# Designing an antibody Fv against a DUF3303 protein

The target is a DUF3303 domain-containing protein, and the binder is an antibody Fv with heavy and light variable domains.

Target sequence: MTNRIKFIWDFHGPNGKPTAEHHIKHLGEFVEAKNLQNTILGVEQITPNHHIAFLVVDKELMDSLRAILKPNRGQYYEEE

Starting design: VH: QVQLVQSGAEVKKPGASVKVSCKASGYSFRKYPINWMRQAPGQGLEWMGWIDIAWEETTYADKFQGRVTFTLDTSISTAYMELSRLRSDDTAVYYCARGLDEHTPQAIAYWGQGTLVTVSS VL: DVVMTQSPLSLPVTLGQPASISCRSSQSVNDKYNLAYLHWYLQKPGQSPQLLIYLASNRASGVPDRFSGSGSGTDFTLKISRVEAEDVGVYYCMQSLTDPYTFGQGTKLEIK

Co-folded model of the target and the binder:
């Protein structure tokens, strides 16, 4: 199994989508500035009132990036 | 199809320890935290804490801090709860449980069948 | 700890009649998005608890539509529009906003 971690930020309510999209812009800038490899970024609608932003990173970066980026939660990323 | 299957009933003396296993199937074990609860005979439910597999962190309710340990064996999709220095008031059915889905983990939805631990002198 | 108080603790009901169970928390269980982390369970005799309602008002998969949840903040209600024999058991509310997660005392529903 690939050891990558999906960081998740939860955004609820009618402004959830634009807020998640704004957050992804900042995550993208961070990924580029730190030259992070093997990343996946995205926004996902869970329900009309629940959107997430997510960043997938290598597991060995979990502790350092969690402390900087402060995601709401994390999950092991399922490689297909 | 999500299943949590727990180890069998245990009878222990005061001062001993017990280790309850919880084997998961039907889902990606590493993706979801495992909660532990207990229920004394004829009483209500009590949350003991959880283990977050991805963050590699445990949270214990203060009442159990120092006596309970949650561990995992991810190679066999199994969680464990060990309770030490048992007292007669630790007699209860112990449950492991998983949240509803990856986005509503705080809604505890899939429960094991329970493990009766009896502590008697 | 957030104290969850249910009423009534014993609820005898005639088949086909409505039932209502109240749950009150000692502090708000709503998060900053006003989402209520309040859930309802049924424990039938000899069984593990079964999730009925999550986040105050959402029915879990497979739960009949005669069950409904409402409320926000500190006051919550579970309603059964027409009680059936299979609804017998102990009902618990539970909050999961604040550690430790806490349950109400339970409401025993019986057919009279």
């Amino acid at each position: 199994m690939t050891n990558r971690i999906k960081f998740i930020w939860d955004f609820h309510g009618p402004n959830g989508k634009p807020t998640a999209e704004h957050h992804i812009k900042h995550l993208g800038e961070f990924v580029e500035a730190k030259n992070l490899q093997n990343t996946i970024l995205g926004v996902e609608q869970i329900t009309p009132n629940h959107h997430i932003a997510f960043l997938v990173v290598d597991k060995e970066l979990m502790d350092s990036l969690r402390a900087i980026l402060k995601p709401n939660r994390g999950q092991y990323y399922e490689e297909e | 199809q999500v299943q949590l299957v727990q180890s069998g009933a245990e009878v222990k003396k005061p001062g001993a320890s017990v280790k309850v296993s919880c084997k998961a199937s039907g889902y990606s074990f590493r993706k979801y935290p495992i909660n532990w609860m207990r229920q004394a005979p004829g009483q209500g439910l009590e949350w003991m804490g959880w283990i977050d597999i991805a963050w590699e962190e445990t949270t214990y309710a203060d009442k159990f801090q120092g006596r309970v340990t949650f561990t995992l064996d991810t190679s066999i999709s199994t969680a464990y709860m060990e309770l030490s220095r048992l007292r007669s008031d630790d007699t209860a059915v112990y449950y492991c449980a998983r949240g509803l889905d990856e986005h509503t983990p705080q809604a505890i939805a899939y429960w094991g069948q329970g493990t009766l631990v009896t502590v008697s002198s | 700890d957030v104290v969850m108080t249910q009423s009534p603790l014993s609820l005898p009901v005639t088949l086909g009649q409505p039932a209502s169970i109240s749950c009150r928390s000692s502090q708000s269980v709503n998060d900053k998005y006003n989402l209520a982390y309040l859930h309802w369970y049924l424990q039938k005799p000899g069984q593990s608890p079964q999730l009925l309602i999550y986040l105050a008002s959402n029915r879990a998969s497979g739960v009949p539509d005669r069950f409904s949840g409402s409320g926000s903040g500190t006051d919550f209600t579970l309603k059964i529009s027409r009680v059936e024999a299979e609804d017998v058991g102990v009902y618990y509310c539970m909050q999961s906003l604040t550690d430790p997660y806490t349950f109400g005392q339970g409401t025993k529903l019986e057919i009279k």

The site centres on a target strand running from Arg73 to Tyr76. Other strands contribute Phe7, Asp10, His12 and Ile46, a helix supplies Lys59, Met62 and Arg66, and Glu78 lies in a loop. Binder residues are marked heavy or light and are numbered sequentially along each chain. All structures and outcomes described here are computed predictions, untested by experiment.

## Threonine in place of heavy Ser28

With threonine in place of heavy Ser28, in CDR-H1, predicted affinity is about the same. Serine touches target Glu78 and hydrogen-bonds to it, whereas threonine keeps only the packing, suggesting that the bond matters little. The starting design is retained.

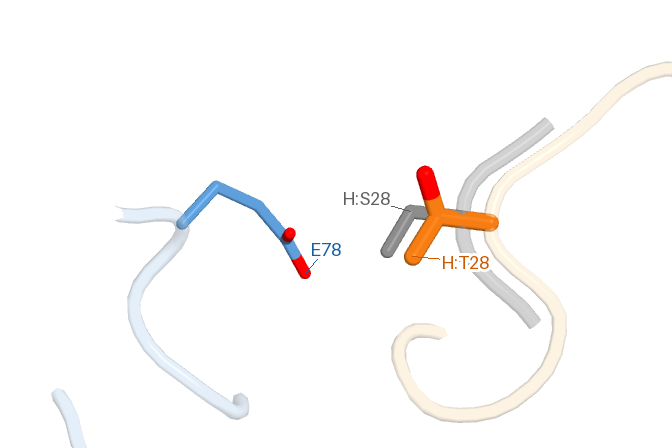
Threonine (orange) in place of heavy Ser28 (gray), beside target Glu78 (blue). In every panel, a dashed line is a polar contact in that particular model; the text goes by what most predictions agree on, which may be fewer bonds.

## Histidine in place of heavy Ile53, alanine in place of light Asp99

Histidine at heavy position 53 and alanine at light position 99 leave predicted affinity essentially unchanged. In CDR-H2, isoleucine only grazes target Tyr76, while histidine rests against it. The light position, in CDR-L3, has no lasting target contact with either side chain. The pair is set aside.

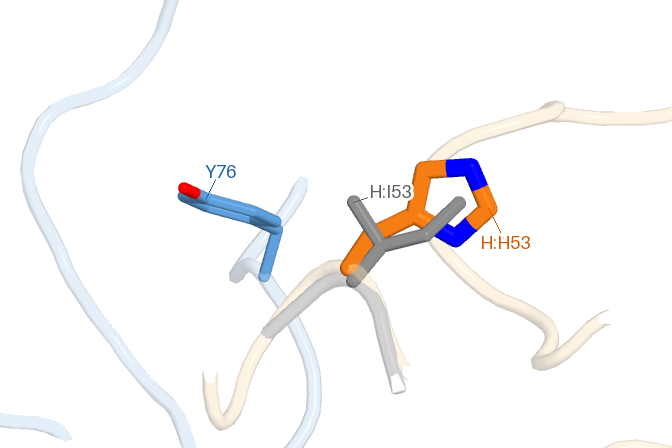
Histidine in place of heavy Ile53, beside target Tyr76.

## Tyrosine in place of heavy Asp52, serine in place of heavy Ala54

This variant, with heavy Tyr52 and Ser54 in CDR-H2, is far less likely to bind, by the model. Originally the aspartate brushes target Gly74, and the alanine lies against target Gln75 and Tyr76. The variant cannot be placed reliably on the target. Crowding is plausible, but neither change can be singled out.

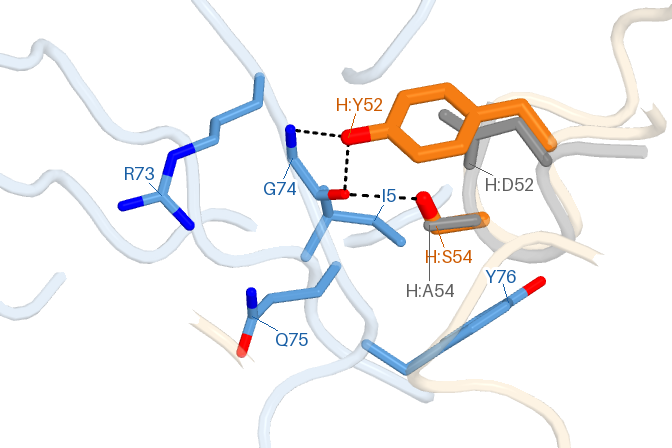
Tyrosine and serine in place of heavy Asp52 and Ala54, near target Gly74, Gln75 and Tyr76.

## Arginine in place of light Tyr33

Arginine in place of light Tyr33, in CDR-L1, makes predicted affinity fall sharply. Tyrosine hydrogen-bonds to the backbone of target Asp10 and leans on target His12. No dependable complex emerges with arginine, whose flexible, charged side chain probably cannot substitute for a flat ring that both packs and positions a hydroxyl.

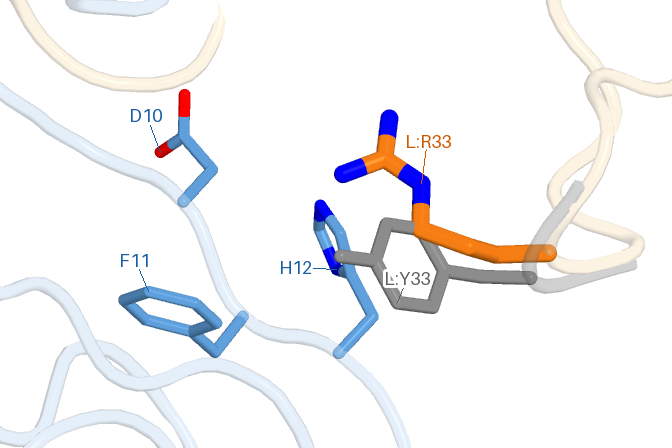
Arginine in place of light Tyr33, near target Asp10, Phe11 and His12.

## Tyrosine in place of heavy His103

Predicted affinity falls steeply with tyrosine in place of heavy His103, in CDR-H3. Histidine sits against target Ile46 and hydrogen-bonds to target Arg73. The variant's binding geometry is uncertain, but the longer tyrosine may fit poorly where a compact ring serves both a nonpolar and a polar neighbour.

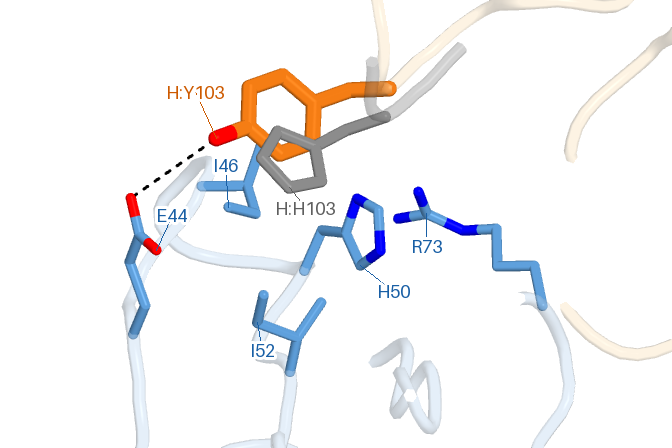
Tyrosine in place of heavy His103, near target Ile46, His50 and Arg73.

## Proline in place of heavy Arg30, lysine in place of heavy Asp52

With proline at heavy position 30 and lysine at heavy position 52, predicted affinity falls. Proline preserves the arginine's packing against target Tyr76 but loses its hydrogen bond to target Asn3. Lysine brings a positive charge close to target Arg66, inviting repulsion. Either could account for the decline, which comes despite heavy Trp55 reaching target Ile5 and heavy Glu102 gaining a hydrogen bond to target Gln75. The start remains the best design so far.

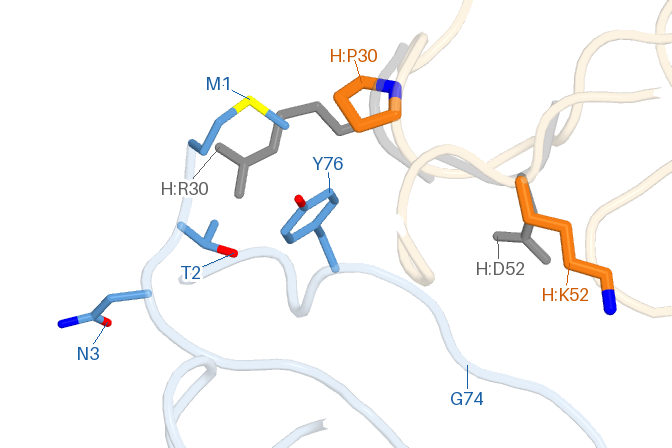
Proline and lysine in place of heavy Arg30 and Asp52, near target Asn3, Gly74 and Tyr76.

## Phenylalanine in place of heavy Ile53, alanine in place of light Asp99

With phenylalanine at heavy position 53 and alanine at light position 99, predicted affinity rises. Phenylalanine packs against target Tyr76, which isoleucine scarcely reaches. Nearby, heavy Arg30 gains a hydrogen bond to that tyrosine, heavy Trp55 meets target Ile5, and heavy Glu56 meets target Med-free packing on the helix at Met62.

The earlier histidine variant also carries light Ala99, so the difference between the two belongs to phenylalanine, whose larger, less polar ring may suit an aromatic partner better. The alanine has no stable target contact, and its own effect is unknown. Both changes are carried forward.

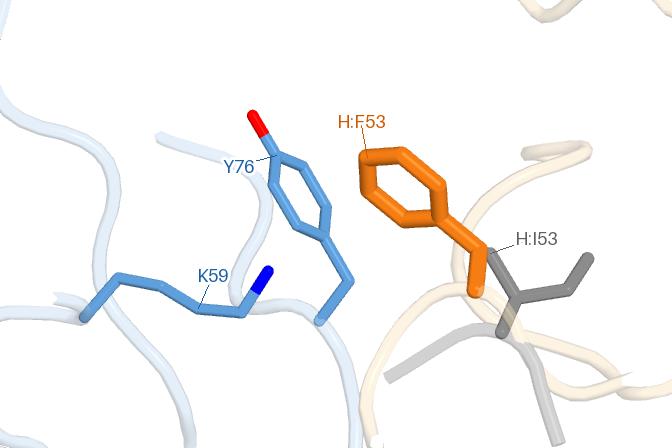
Phenylalanine in place of heavy Ile53, near target Lys59 and Tyr76.

## Tryptophan in place of heavy Glu102, glutamate in place of heavy His103

Introducing heavy Trp102 and Glu103 makes binding much less likely, by the model. The original pair hydrogen-bonds to target Arg73 and covers target Gln75 and Ile46. The variant has no trustworthy bound structure, and the added bulk cannot be separated from the relocated charge.

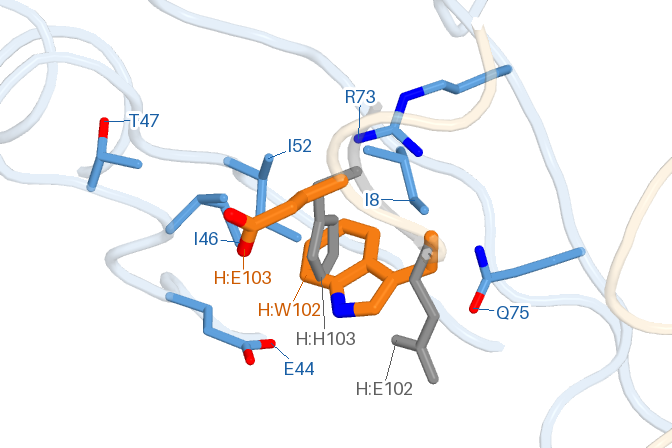
Tryptophan and glutamate in place of heavy Glu102 and His103, near target Ile46, Arg73 and Gln75.

## Tyrosine in place of heavy Glu102

Tyrosine in place of heavy Glu102 lowers predicted affinity. It keeps the backbone hydrogen bond to target Arg73 and the contact with target Gln75. It also packs against target Lys6, Ile8 and Ile52 and hydrogen-bonds to the lysine. However, heavy His103 loses its bond to target Arg73, so the extra contacts may come at the cost of disturbing the loop.

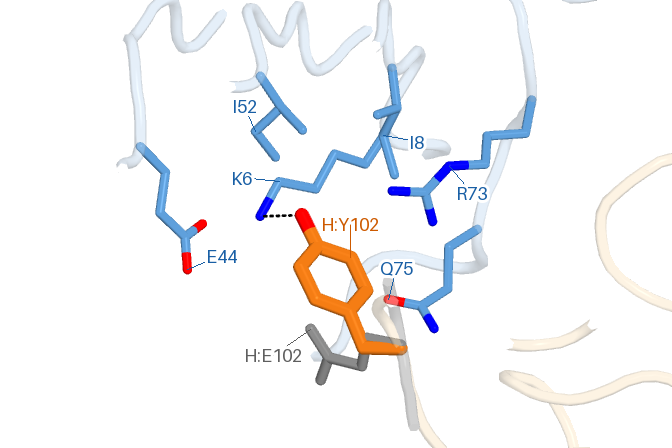
Tyrosine in place of heavy Glu102, near target Lys6, Ile8, Ile52 and Arg73.

## Arginine in place of heavy Lys31, tyrosine in place of heavy His103

Combining heavy Arg31 with heavy Tyr103 brings a large fall in predicted affinity. Beforehand, the CDR-H1 lysine lies along target Gln75, Tyr76 and Glu78, and the histidine bridges target Ile46 and Arg73. The new contacts cannot be assigned reliably. Since the tyrosine is damaging alone, this says little about the arginine.

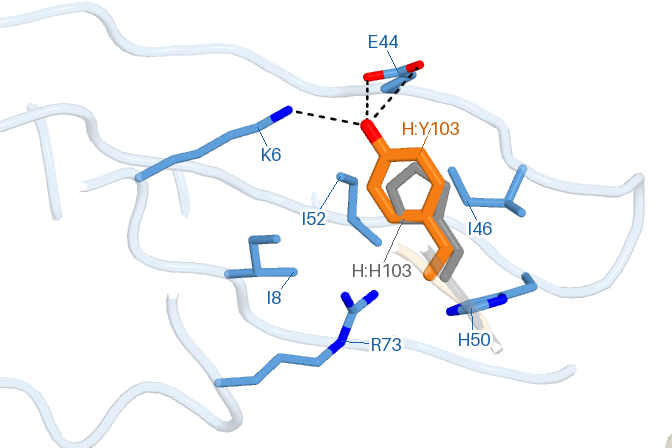
Tyrosine in place of heavy His103, near target Ile46, Ile52 and Arg73.

## Glycine in place of heavy Asp52

With glycine in place of heavy Asp52, the model finds binding far less likely. Aspartate only skims target Gly74, and the variant yields no credible complex, so the contacts do not explain the loss. Aspartate may help shape CDR-H2, which glycine would make more flexible.

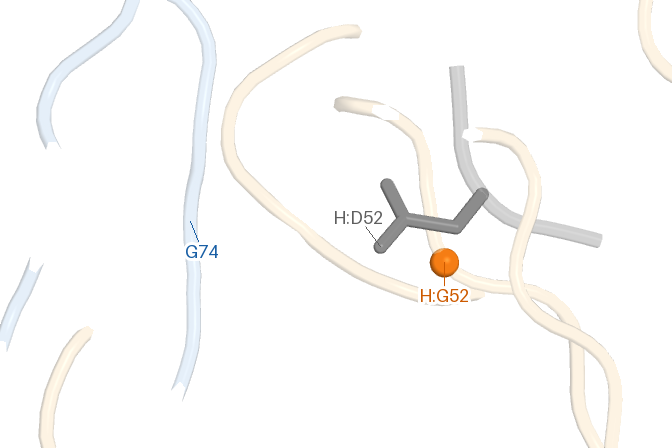
Glycine in place of heavy Asp52, beside target Gly74.

## Phenylalanine in place of heavy Lys31

Predicted affinity drops a long way with phenylalanine in place of heavy Lys31. The ring still touches target Tyr76 and Glu78 but trades target Gln75 for Tyr77. Heavy Ser28 and Glu56 lose their packing against target Glu78 and Met62, respectively, and heavy Arg30 loses its bond to target Tyr76. Such scattered losses suggest that the rigid ring shifts how the heavy chain sits.

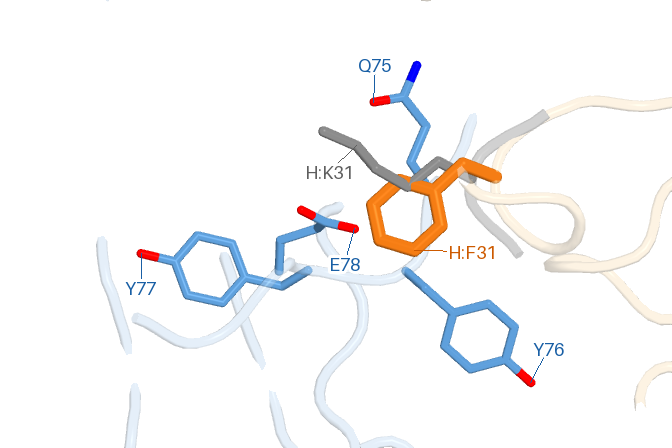
Phenylalanine in place of heavy Lys31, beside target Gln75 through Glu78.

## Valine in place of heavy Thr104

Valine in place of heavy Thr104, in CDR-H3, raises predicted affinity. Neither residue holds a steady contact with the target, so exchanging a hydroxyl for a methyl probably acts through loop conformation. Heavy His103 leaves target Ile46 and Arg73 to rest on target Thr47 and hydrogen-bond to target His50. Heavy Arg30 gains a salt bridge with target Glu78, while heavy Lys31 releases target Gln75. This variant becomes the best design so far.

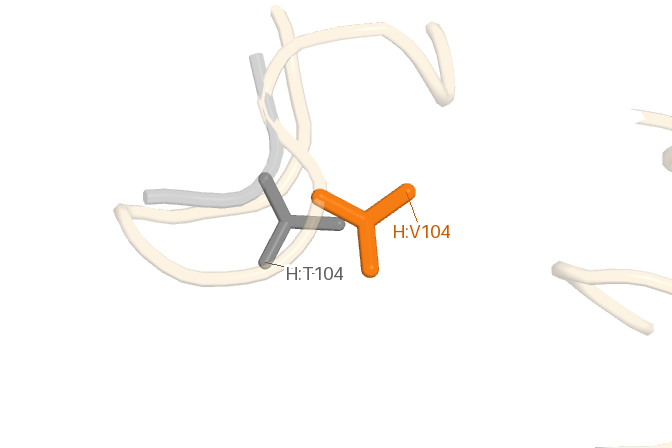
Valine in place of heavy Thr104, with no target residue near enough to draw.

## Tyrosine in place of heavy Ala54

With tyrosine in place of heavy Ala54, predicted affinity falls greatly. Alanine tucks against target Gln75 and makes a backbone hydrogen bond to target Lys59. The variant's placement is unresolved, but a position this close to both strand and helix probably lacks room for a ring.

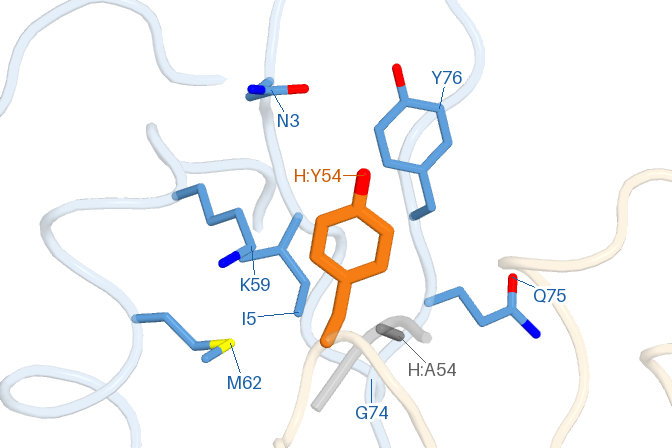
Tyrosine in place of heavy Ala54, near target Lys59, Met62 and Gln75.

## Asparagine in place of heavy Glu102

Asparagine in place of heavy Glu102 makes binding more likely, by the model. It retains the backbone hydrogen bond to target Arg73 and the bond to target Gln75, and adds a further bond to the arginine. The glutamate's contact with target Ile46 passes to heavy His103, while heavy Arg30 loses its salt bridge with target Glu78. A short amide, able to donate and accept hydrogen bonds, appears to fit this strand better than glutamate or tyrosine. The change is kept.

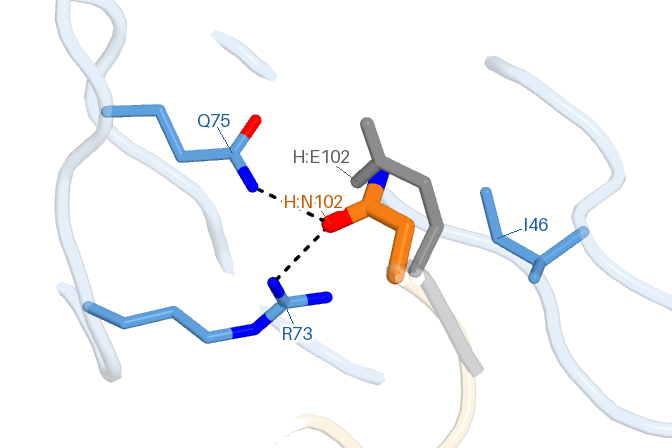
Asparagine in place of heavy Glu102, near target Ile46, Arg73 and Gln75.

## Phenylalanine in place of heavy Tyr32, tyrosine in place of heavy His103

Heavy Phe32 and Tyr103 together lower predicted affinity sharply. In CDR-H1, a faint contact with target Gln75 disappears. In CDR-H3, tyrosine still meets target Ile46 and His50 but lacks histidine's contact with target Thr47 and its hydrogen bond to target His50. Those losses may matter, although the phenylalanine could also contribute.

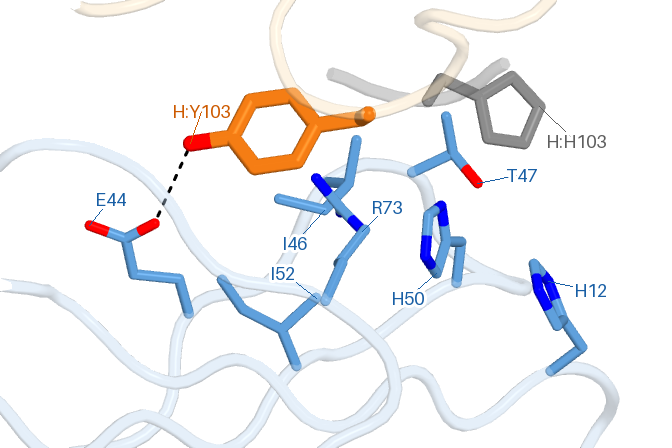
Tyrosine in place of heavy His103, near target Ile46, Thr47 and His50.

## Proline in place of heavy Phe53, tyrosine in place of heavy His103

A variant with heavy Pro53 and Tyr103 is much less likely to bind, by the model. Proline hardly reaches target Tyr76, and the backbone bond to target Lys59 is gone. The new tyrosine trades target Ile46 for His12 and makes no hydrogen bond to target His50. Heavy Ser28 and Glu56 also lose their packing against target Glu78 and Met62. Either change could be costly, and neither is kept.

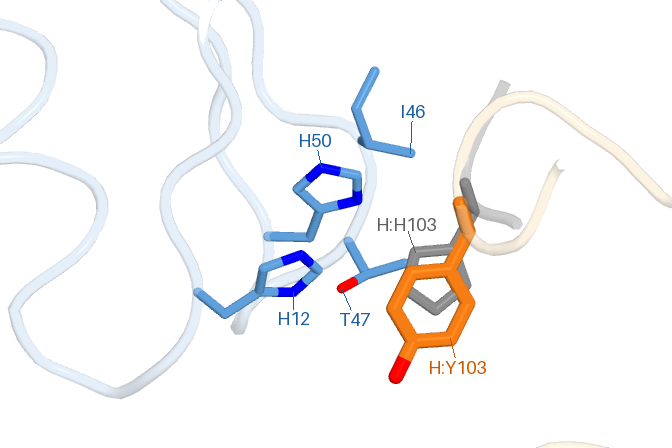
Tyrosine in place of heavy His103, near target His12, Thr47 and His50.

## What the target wants from a binder

The best design overall carries heavy Phe53, Asn102 and Val104 with light Ala99. Its predicted affinity is far above that of the start, and its interface is modelled with confidence.

Final design: VH: QVQLVQSGAEVKKPGASVKVSCKASGYSFRKYPINWMRQAPGQGLEWMGWIDFAWEETTYADKFQGRVTFTLDTSISTAYMELSRLRSDDTAVYYCARGLDNHVPQAIAYWGQGTLVTVSS VL: DVVMTQSPLSLPVTLGQPASISCRSSQSVNDKYNLAYLHWYLQKPGQSPQLLIYLASNRASGVPDRFSGSGSGTDFTLKISRVEAEDVGVYYCMQSLTAPYTFGQGTKLEIK

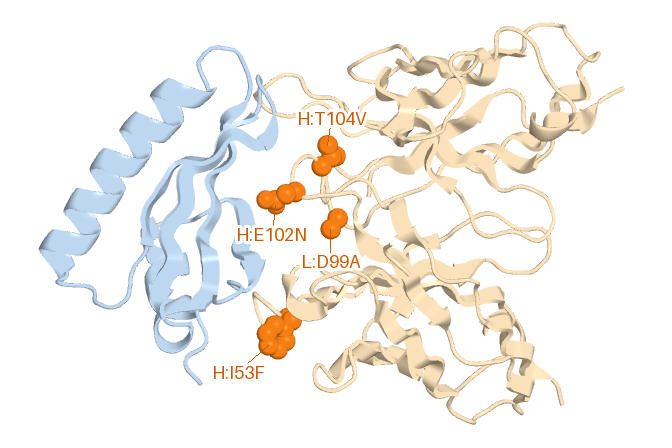
The whole final complex, with the target pale blue, the binder pale orange and side chains that differ from the start as orange spheres.

In CDR-H2, the predictions favor a nonpolar aromatic ring at heavy position 53 against target Tyr76, flanked by heavy Asp52 and the small heavy Ala54. Heavy Trp55 nestles among target Ile5, Phe7, Met62 and Pro71, while heavy Glu56 and Glu57 pair with target Lys59 and Arg66. These three binder residues are never varied, so their value is inferred from contacts alone.

In CDR-H3, the predictions favor a short amide at heavy position 102 for target Arg73 and Gln75, histidine at heavy 103 for target Ile46, Thr47 and His50, and valine at heavy 104. They also favor keeping the flexible heavy Lys31, and light Tyr33 against target Asp10 and His12. They disfavor aromatic bulk at heavy positions 31, 54 and 102, tyrosine at heavy 103, glycine at heavy 52 and arginine at light 33.